The target was a bacterial antibiotic biosynthesis monooxygenase, with this sequence: MIARHWRGWTTPENADAYESLLLTHILPGIEKIEGHCGGYLLRKDEPSEVEFIVLNLFDSLDAVKRFAGPDYSVALFEPEALALLSRVETAASHYEVRRAGSSDPDGK

The starting nanobody, numbered sequentially like the target, was: QLQLVESGGGLVQAGGSLRLSCTASGSTWGHGWFRQGPGKEREFVAYIFVKSGSQYYADSVKGRFTISRDNAKNTLYLQMNSLKSEDTAVYYCAAIEDKGTGGLVWGKGTRVTVSS

Here is the predicted structure of the unmutated complex.
Amino acid sequence: MIARHWRGWTTPENADAYESLLLTHILPGIEKIEGHCGGYLLRKDEPSEVEFIVLNLFDSLDAVKRFAGPDYSVALFEPEALALLSRVETAASHYEVRRAGSSDPDGK
Amino acid sequence: QLQLVESGGGLVQAGGSLRLSCTASGSTWGHGWFRQGPGKEREFVAYIFVKSGSQYYADSVKGRFTISRDNAKNTLYLQMNSLKSEDTAVYYCAAIEDKGTGGLVWGKGTRVTVSS
Repeated sequence: MIARHWRGWTTPENADAYESLLLTHILPGIEKIEGHCGGYLLRKDEPSEVEFIVLNLFDSLDAVKRFAGPDYSVALFEPEALALLSRVETAASHYEVRRAGSSDPDGK
Repeated sequence: QLQLVESGGGLVQAGGSLRLSCTASGSTWGHGWFRQGPGKEREFVAYIFVKSGSQYYADSVKGRFTISRDNAKNTLYLQMNSLKSEDTAVYYCAAIEDKGTGGLVWGKGTRVTVSS
């Protein structure tokens, strides 16, 4: 299982609009890719900017390539997202998942 | 810091054509056009990812506008055909600098006025 990690930043004014675009349009589109296994959207608010981390899980590198193409380290952005972002990582990082934690609340 | 210089705006009659240019002072990861019409918010027009060559267009301009790039010159073009009055706007060049964590940079804009 491969984790694809990417970061982007907005101004505080644009943060809620960008999060909404991710939740309603961008992430649902990624979740339809064959071999997509789940993911996380992380948000960190700071006084001058808001950081977003998108972590998408794929069952294989081939699944990542179905999403990102053969040059899969290139970060991909929806055009509407670019209007809201103040800065971005231009490359996505890829990690082999060695262990996935339990989602069971009692499984501490 | 990355610099963007737009040119090619002007007055044109409806049904006419214009070609916009935008030269970047350095390498870009992504390069595109946005526009802001009178009393409207800035909206996406067209964008190209430099390395992949993938191109994206707003629905309102598909089939009429063509984005292209001369990678050797770091220059982006927007060919605008079959212009309509609703295409009247300030057109902004935008780019992501090719430096790991790239800032989104905007040009000063070039005005396009489409008269009937």

Every structure and outcome here was computed rather than measured, and real binding may differ.

We begin with I96W, at the base of the binder's CDR3 loop, where isoleucine rested against the target's F77, L82 and V88. I96W made predicted binding weaker. The variant could not be placed on the target with confidence, so we can only suppose that tryptophan was too bulky for this hydrophobic patch.

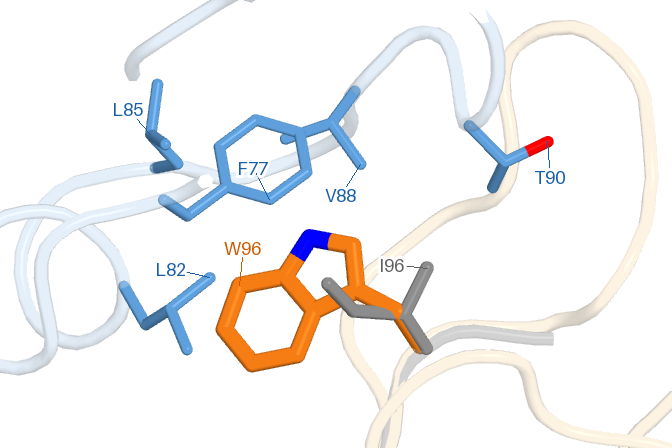
I96W is laid onto the earlier pose, with the old side chain in gray, the new one in orange, and target residues including F77, L82 and V88 in blue. Throughout, dashed lines are the polar contacts of just the one model drawn; the description keeps to bonds found in a majority of the models.

G102M changed a CDR3 glycine whose backbone was hydrogen-bonded to that of the target's V88. Next to the baseline, still the starting design, this variant was predicted to bind worse. No reliable pose emerged. Perhaps a backbone lying so close to a target strand left no room for methionine.

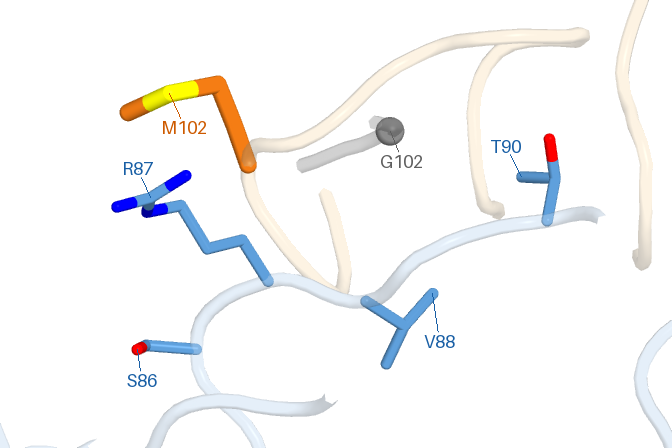
G102M is overlaid on the earlier pose beside target residues S86, R87, V88 and T90.

I96T returned to the isoleucine that touched the target's F77, L82 and V88. Judged against the baseline, it diminished modelled binding, and the binder's placement was uncertain. Threonine branches like isoleucine but is smaller and polar, so it probably suited these nonpolar neighbours less well.

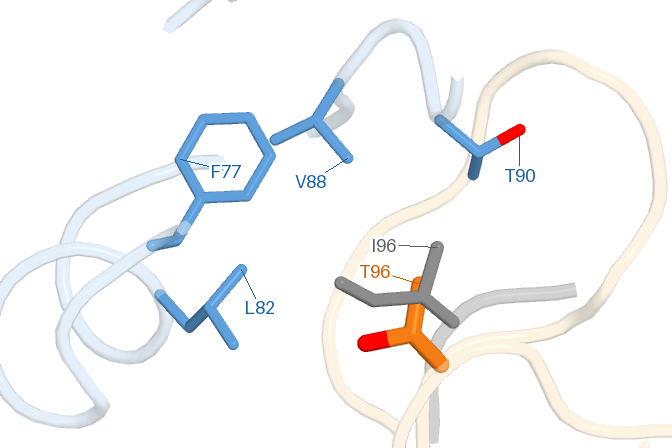
I96T is shown with target residues F77, L82, V88 and T90.

T101F replaced a CDR3 threonine that leaned on W9, in a target strand. The substitution weakened computed binding, leaving no trustworthy pose to inspect. Aromatic rings can pair well, but this site may have lacked the space.

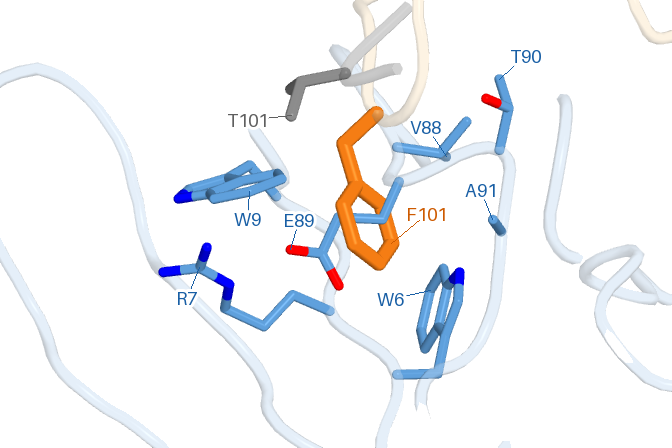
T101F is laid onto the earlier pose near target residues including W9, V88 and E89.

G100P altered a CDR3 glycine that hydrogen-bonded through its backbone to the target's T90. Compared with the baseline, the variant was predicted to bind far better, and it became the new baseline. The bonding to T90 persisted, while the binder's L104 gained contact with target L85 and S86, and its W106 with target A83. Proline restricts the backbone, so it plausibly held the loop in a shape that seated these residues.

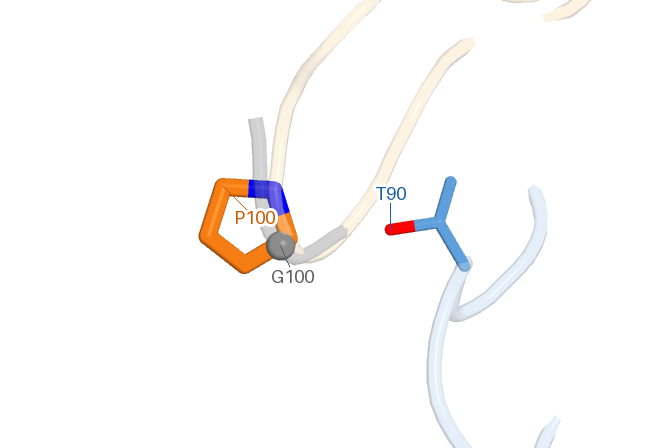
G100P is shown beside target residue T90.

L104D came further along CDR3, where leucine touched the target's L82, L85 and S86 and shared a backbone hydrogen bond with S86. Against the new baseline, it greatly diminished predicted binding. Aspartate kept the bond and the contact with S86, but no longer touched either leucine. Placing a charge beside those nonpolar side chains was probably costly.

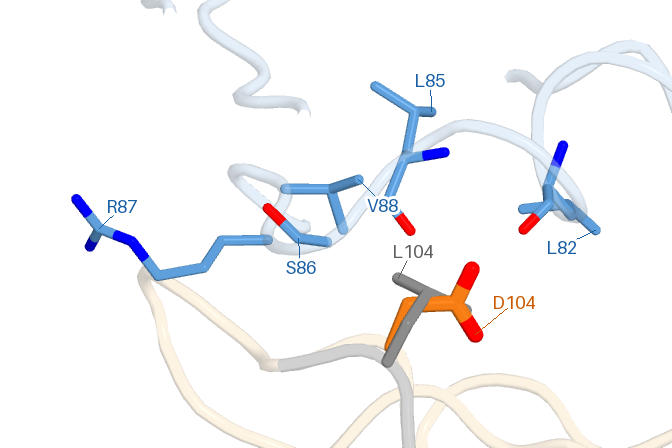
L104D appears among target residues including L82, L85 and S86.

K51R took us to CDR2. This lysine had formed a salt bridge with the target's D71 in the starting design, but had no steady partner in the baseline. The substitution left expected binding about the same. Arginine only grazed target D71 and V74, suggesting that neither positive side chain contributed much here, and lysine stayed.

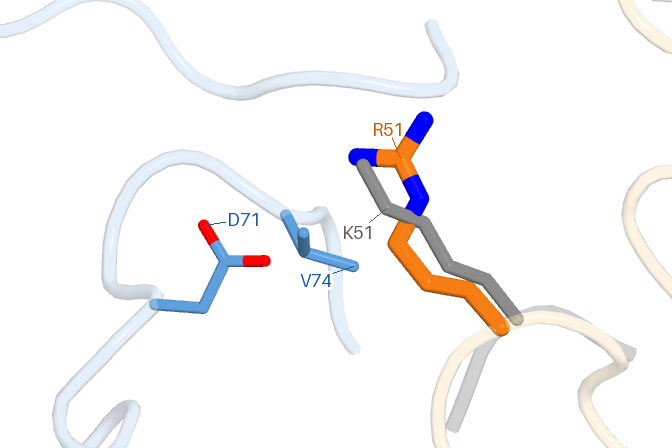
K51R is shown with target residues D71 and V74.

L104I revisited the leucine lying against the target's L82, L85 and S86. Next to the baseline, this variant bound about equally well in the prediction, and it was not kept. Isoleucine retained the backbone bond and touched target L85, S86 and V88, while the binder's I96 regained contact with target F77. One set of hydrophobic contacts apparently stood in for another.

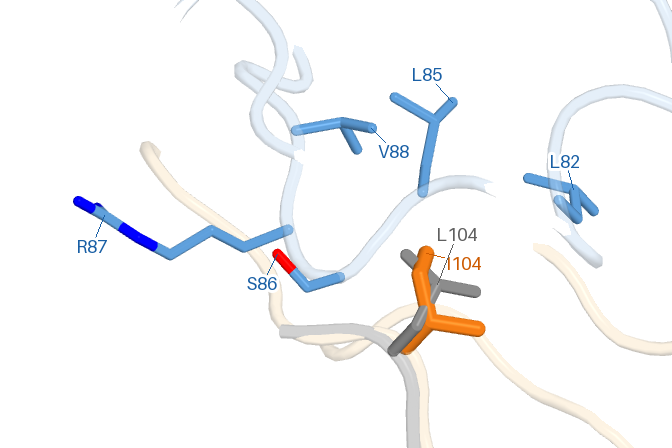
L104I appears with target residues including L82, L85, S86 and V88.

P100A exchanged the recently introduced proline, whose backbone bonded to the target's T90. Judged against the baseline, it conferred much poorer predicted binding. Alanine made the same hydrogen bonds, so the contacts did not explain the drop. The loop may have depended on proline's stiffness in this setting.

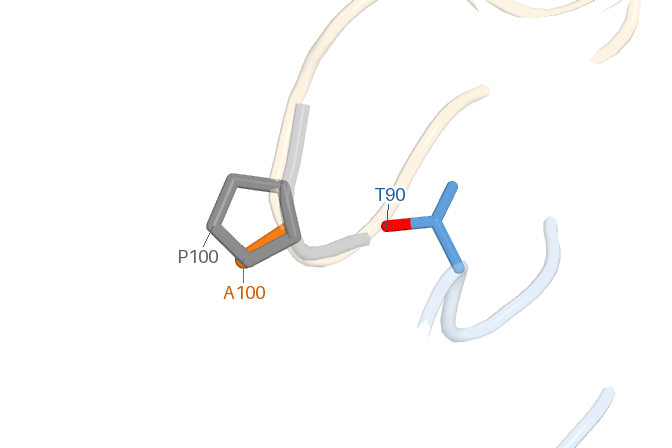
P100A is shown next to target residue T90.

G102S put a small side chain on the glycine paired with the backbone of the target's V88. It made modelled binding far weaker. The hydrogen bond survived, but the binder's W106 lost touch with target A83. Even serine may have shifted the loop, either by crowding or by disfavoring a backbone shape that glycine adopts easily.

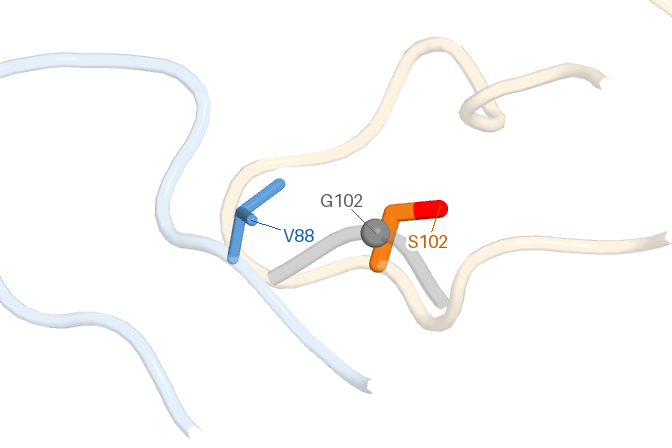
G102S is shown beside target residue V88.

I96L swapped isoleucine for its isomer at a position that, in this baseline, touched only the target's V88. The variant was predicted to bind far worse than the baseline. Leucine reached target V88 and T90, but the binder's L104 lost its contact with target L85. Taken with tryptophan and threonine, this suggested that the site needed isoleucine's particular shape as well as its hydrophobicity.

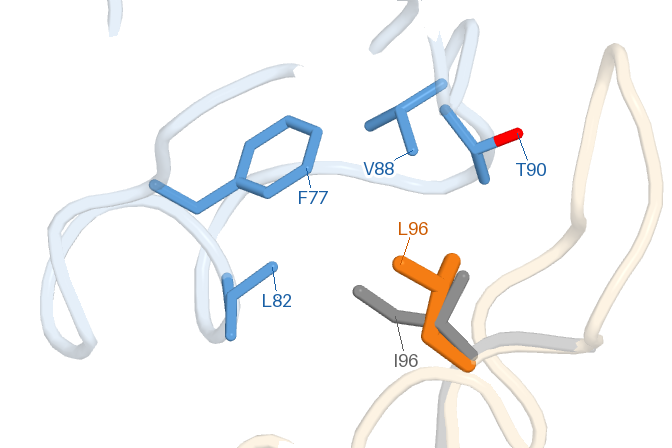
I96L appears with target residues F77, L82, V88 and T90.

G102D brought a charge to the glycine that bonded with the target's V88. Relative to the baseline, it sharply diminished computed binding, and no dependable pose was found. Methionine, serine and aspartate had now all fared poorly despite their different chemistry, so the loss of glycine itself was the likely common cause.

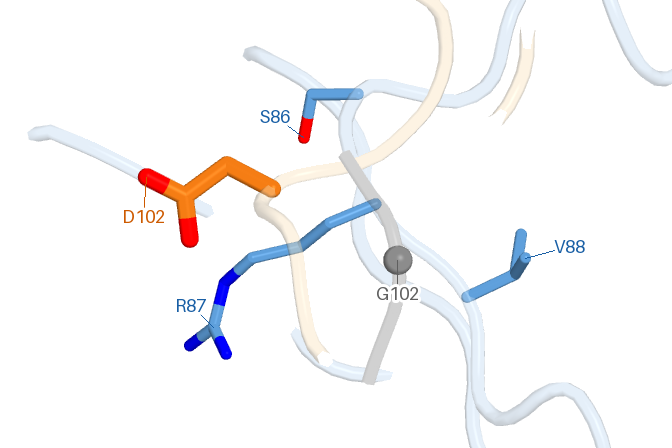
G102D is overlaid on the earlier pose beside target residues S86, R87 and V88.

L104T placed a small polar residue where leucine met the target's L82, L85 and S86. It made predicted binding little different, and leucine stayed. Threonine kept the backbone bond, touched target L85 and S86, and added hydrogen bonds to their backbones. These may have offset the lost contact with L82, without the burden of aspartate's charge.

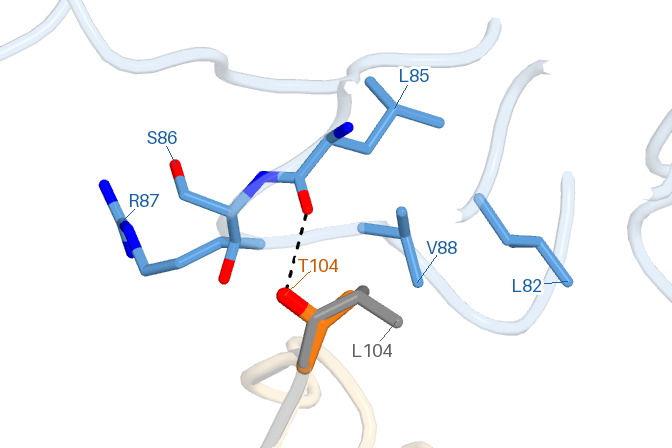
L104T is shown among target residues including L82, L85 and S86.

G103Q changed a CDR3 glycine that only brushed the target's S86 and R87. Next to the baseline, the variant was expected to bind about equally well, and it was not carried forward. Glutamine lay against R87. Unlike its neighbour at 102, this position seemed to have room for a side chain, though the added contact brought no clear benefit.

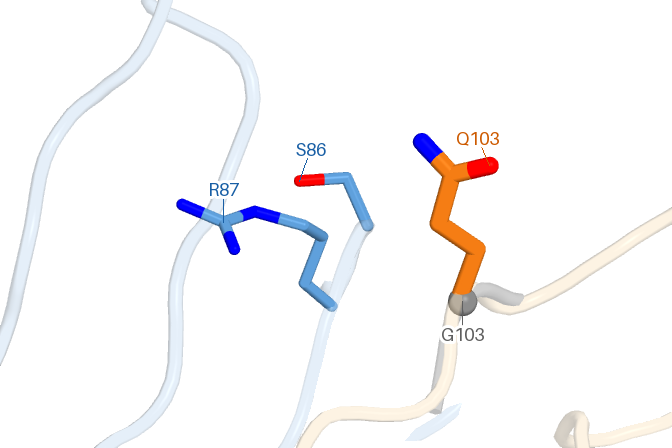
G103Q appears with target residues S86 and R87.

W29F moved us to CDR1, where tryptophan covered the target's V74, A75, F77 and T90. Judged against the baseline, it improved predicted binding and was carried forward with G100P. Phenylalanine kept all those partners but A75. The binder's K51 recovered its salt bridge to target D71 and touched V74, while the binder's I96 again met target F77. The smaller ring may have let its neighbours settle closer.

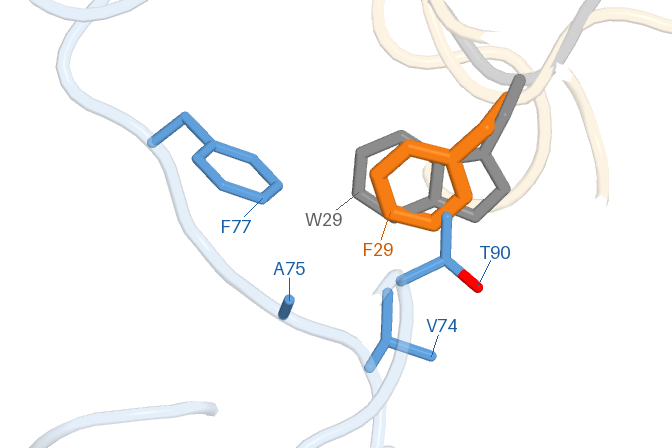
W29F is shown with target residues V74, A75, F77 and T90.

G30L altered the adjacent binder glycine, which had no lasting contact with the target. It made modelled binding stronger and joined the baseline. Leucine reached L82 on the target's helix, as did the binder's F34, while the binder's Y47 touched target P79 and hydrogen-bonded to the backbone of F77. In exchange, the binder's F49 lost target F77, and its K51 lost target D71 and V74. Fuller hydrophobic coverage of the helix apparently outweighed those losses.

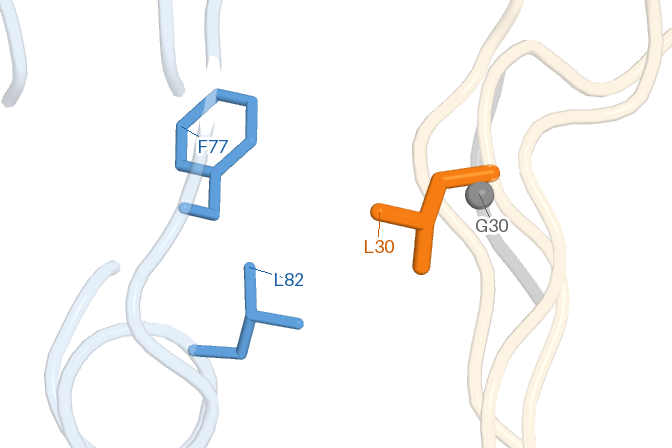
G30L appears beside target residues F77 and L82.

P100A was then tried with F29 and L30 in place, the proline still sharing a backbone hydrogen bond with the target's T90. Next to this baseline, the variant was predicted to bind about equally well, and proline stayed. Alanine again preserved the bond, so that contact could not explain why the same substitution had been so costly before. Perhaps the added support around CDR1 made a stiff CDR3 less necessary.

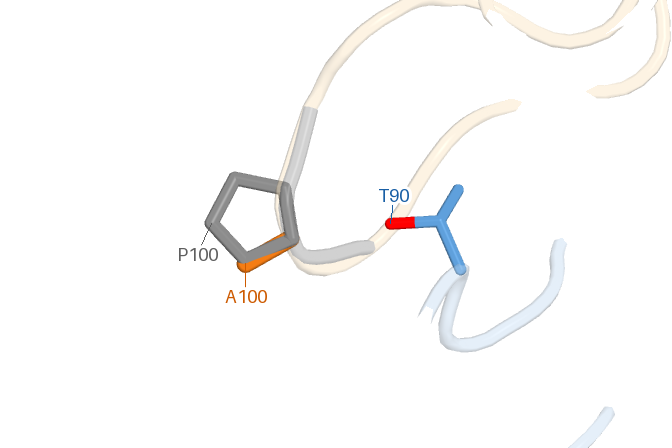
P100A is shown with target residue T90.

F29G removed the binder's ring that rested on the target's V74 and T90. Against the baseline, it greatly diminished predicted binding. Glycine made no consistent contact, and the binder's F49 lost target L76, although the backbone of its P100 gained a hydrogen bond to target T90. Trimming tryptophan to phenylalanine had helped, but the site evidently still needed a substantial nonpolar side chain.

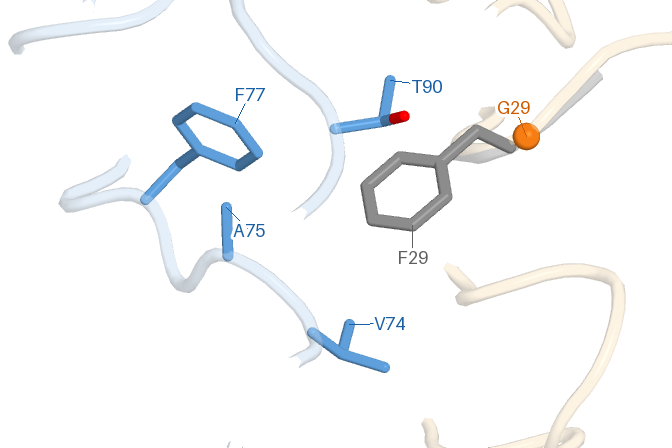
F29G appears with target residues V74, A75, F77 and T90.

The best design overall was W29F+G30L+G100P, which was predicted to bind far better than the start. Its sequence was: QLQLVESGGGLVQAGGSLRLSCTASGSTFLHGWFRQGPGKEREFVAYIFVKSGSQYYADSVKGRFTISRDNAKNTLYLQMNSLKSEDTAVYYCAAIEDKPTGGLVWGKGTRVTVSS

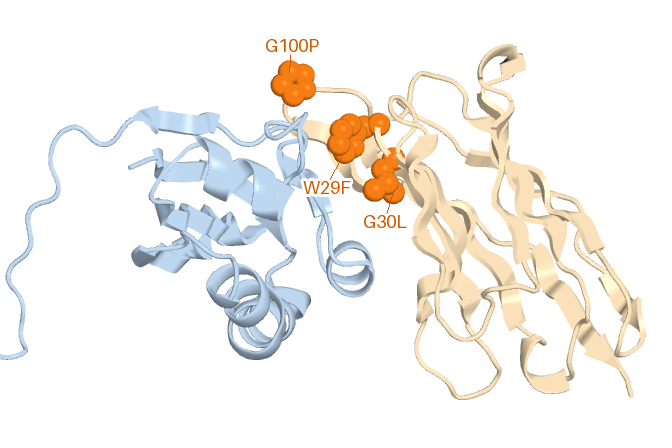
The whole final complex is shown with the target in pale blue, the binder in pale orange, and the side chains of W29F+G30L+G100P as orange spheres.

So what did this target want from a binder? The predictions favored a CDR3 running along the target's strand, with the backbones of binder positions 100, 102 and 104 hydrogen-bonded to target T90, V88 and S86. That arrangement did best with glycine at 102 and proline at 100, although alanine matched proline once F29 and L30 were present. Position 104 accepted leucine, isoleucine or threonine, and at 101 threonine was preferred to phenylalanine against the target's W9.

Around that pairing, the predictions favored well-fitted hydrophobic side chains: isoleucine at 96 against target F77 and V88, phenylalanine at 29 against target V74 and T90, and leucine at 30 against target L82. The binder's aromatic F34, F44, Y47 and W106 covered the target's helix at P79, L82 and A83, and its F49 met target L76, though none of these was varied. The substitutions tried at binder positions 51 and 103 mattered little.

The changes to avoid, by these predictions, were adding a side chain at 102, altering the size or branching at 96, putting a large ring at 101 or a negative charge at 104, and stripping the side chain from 29.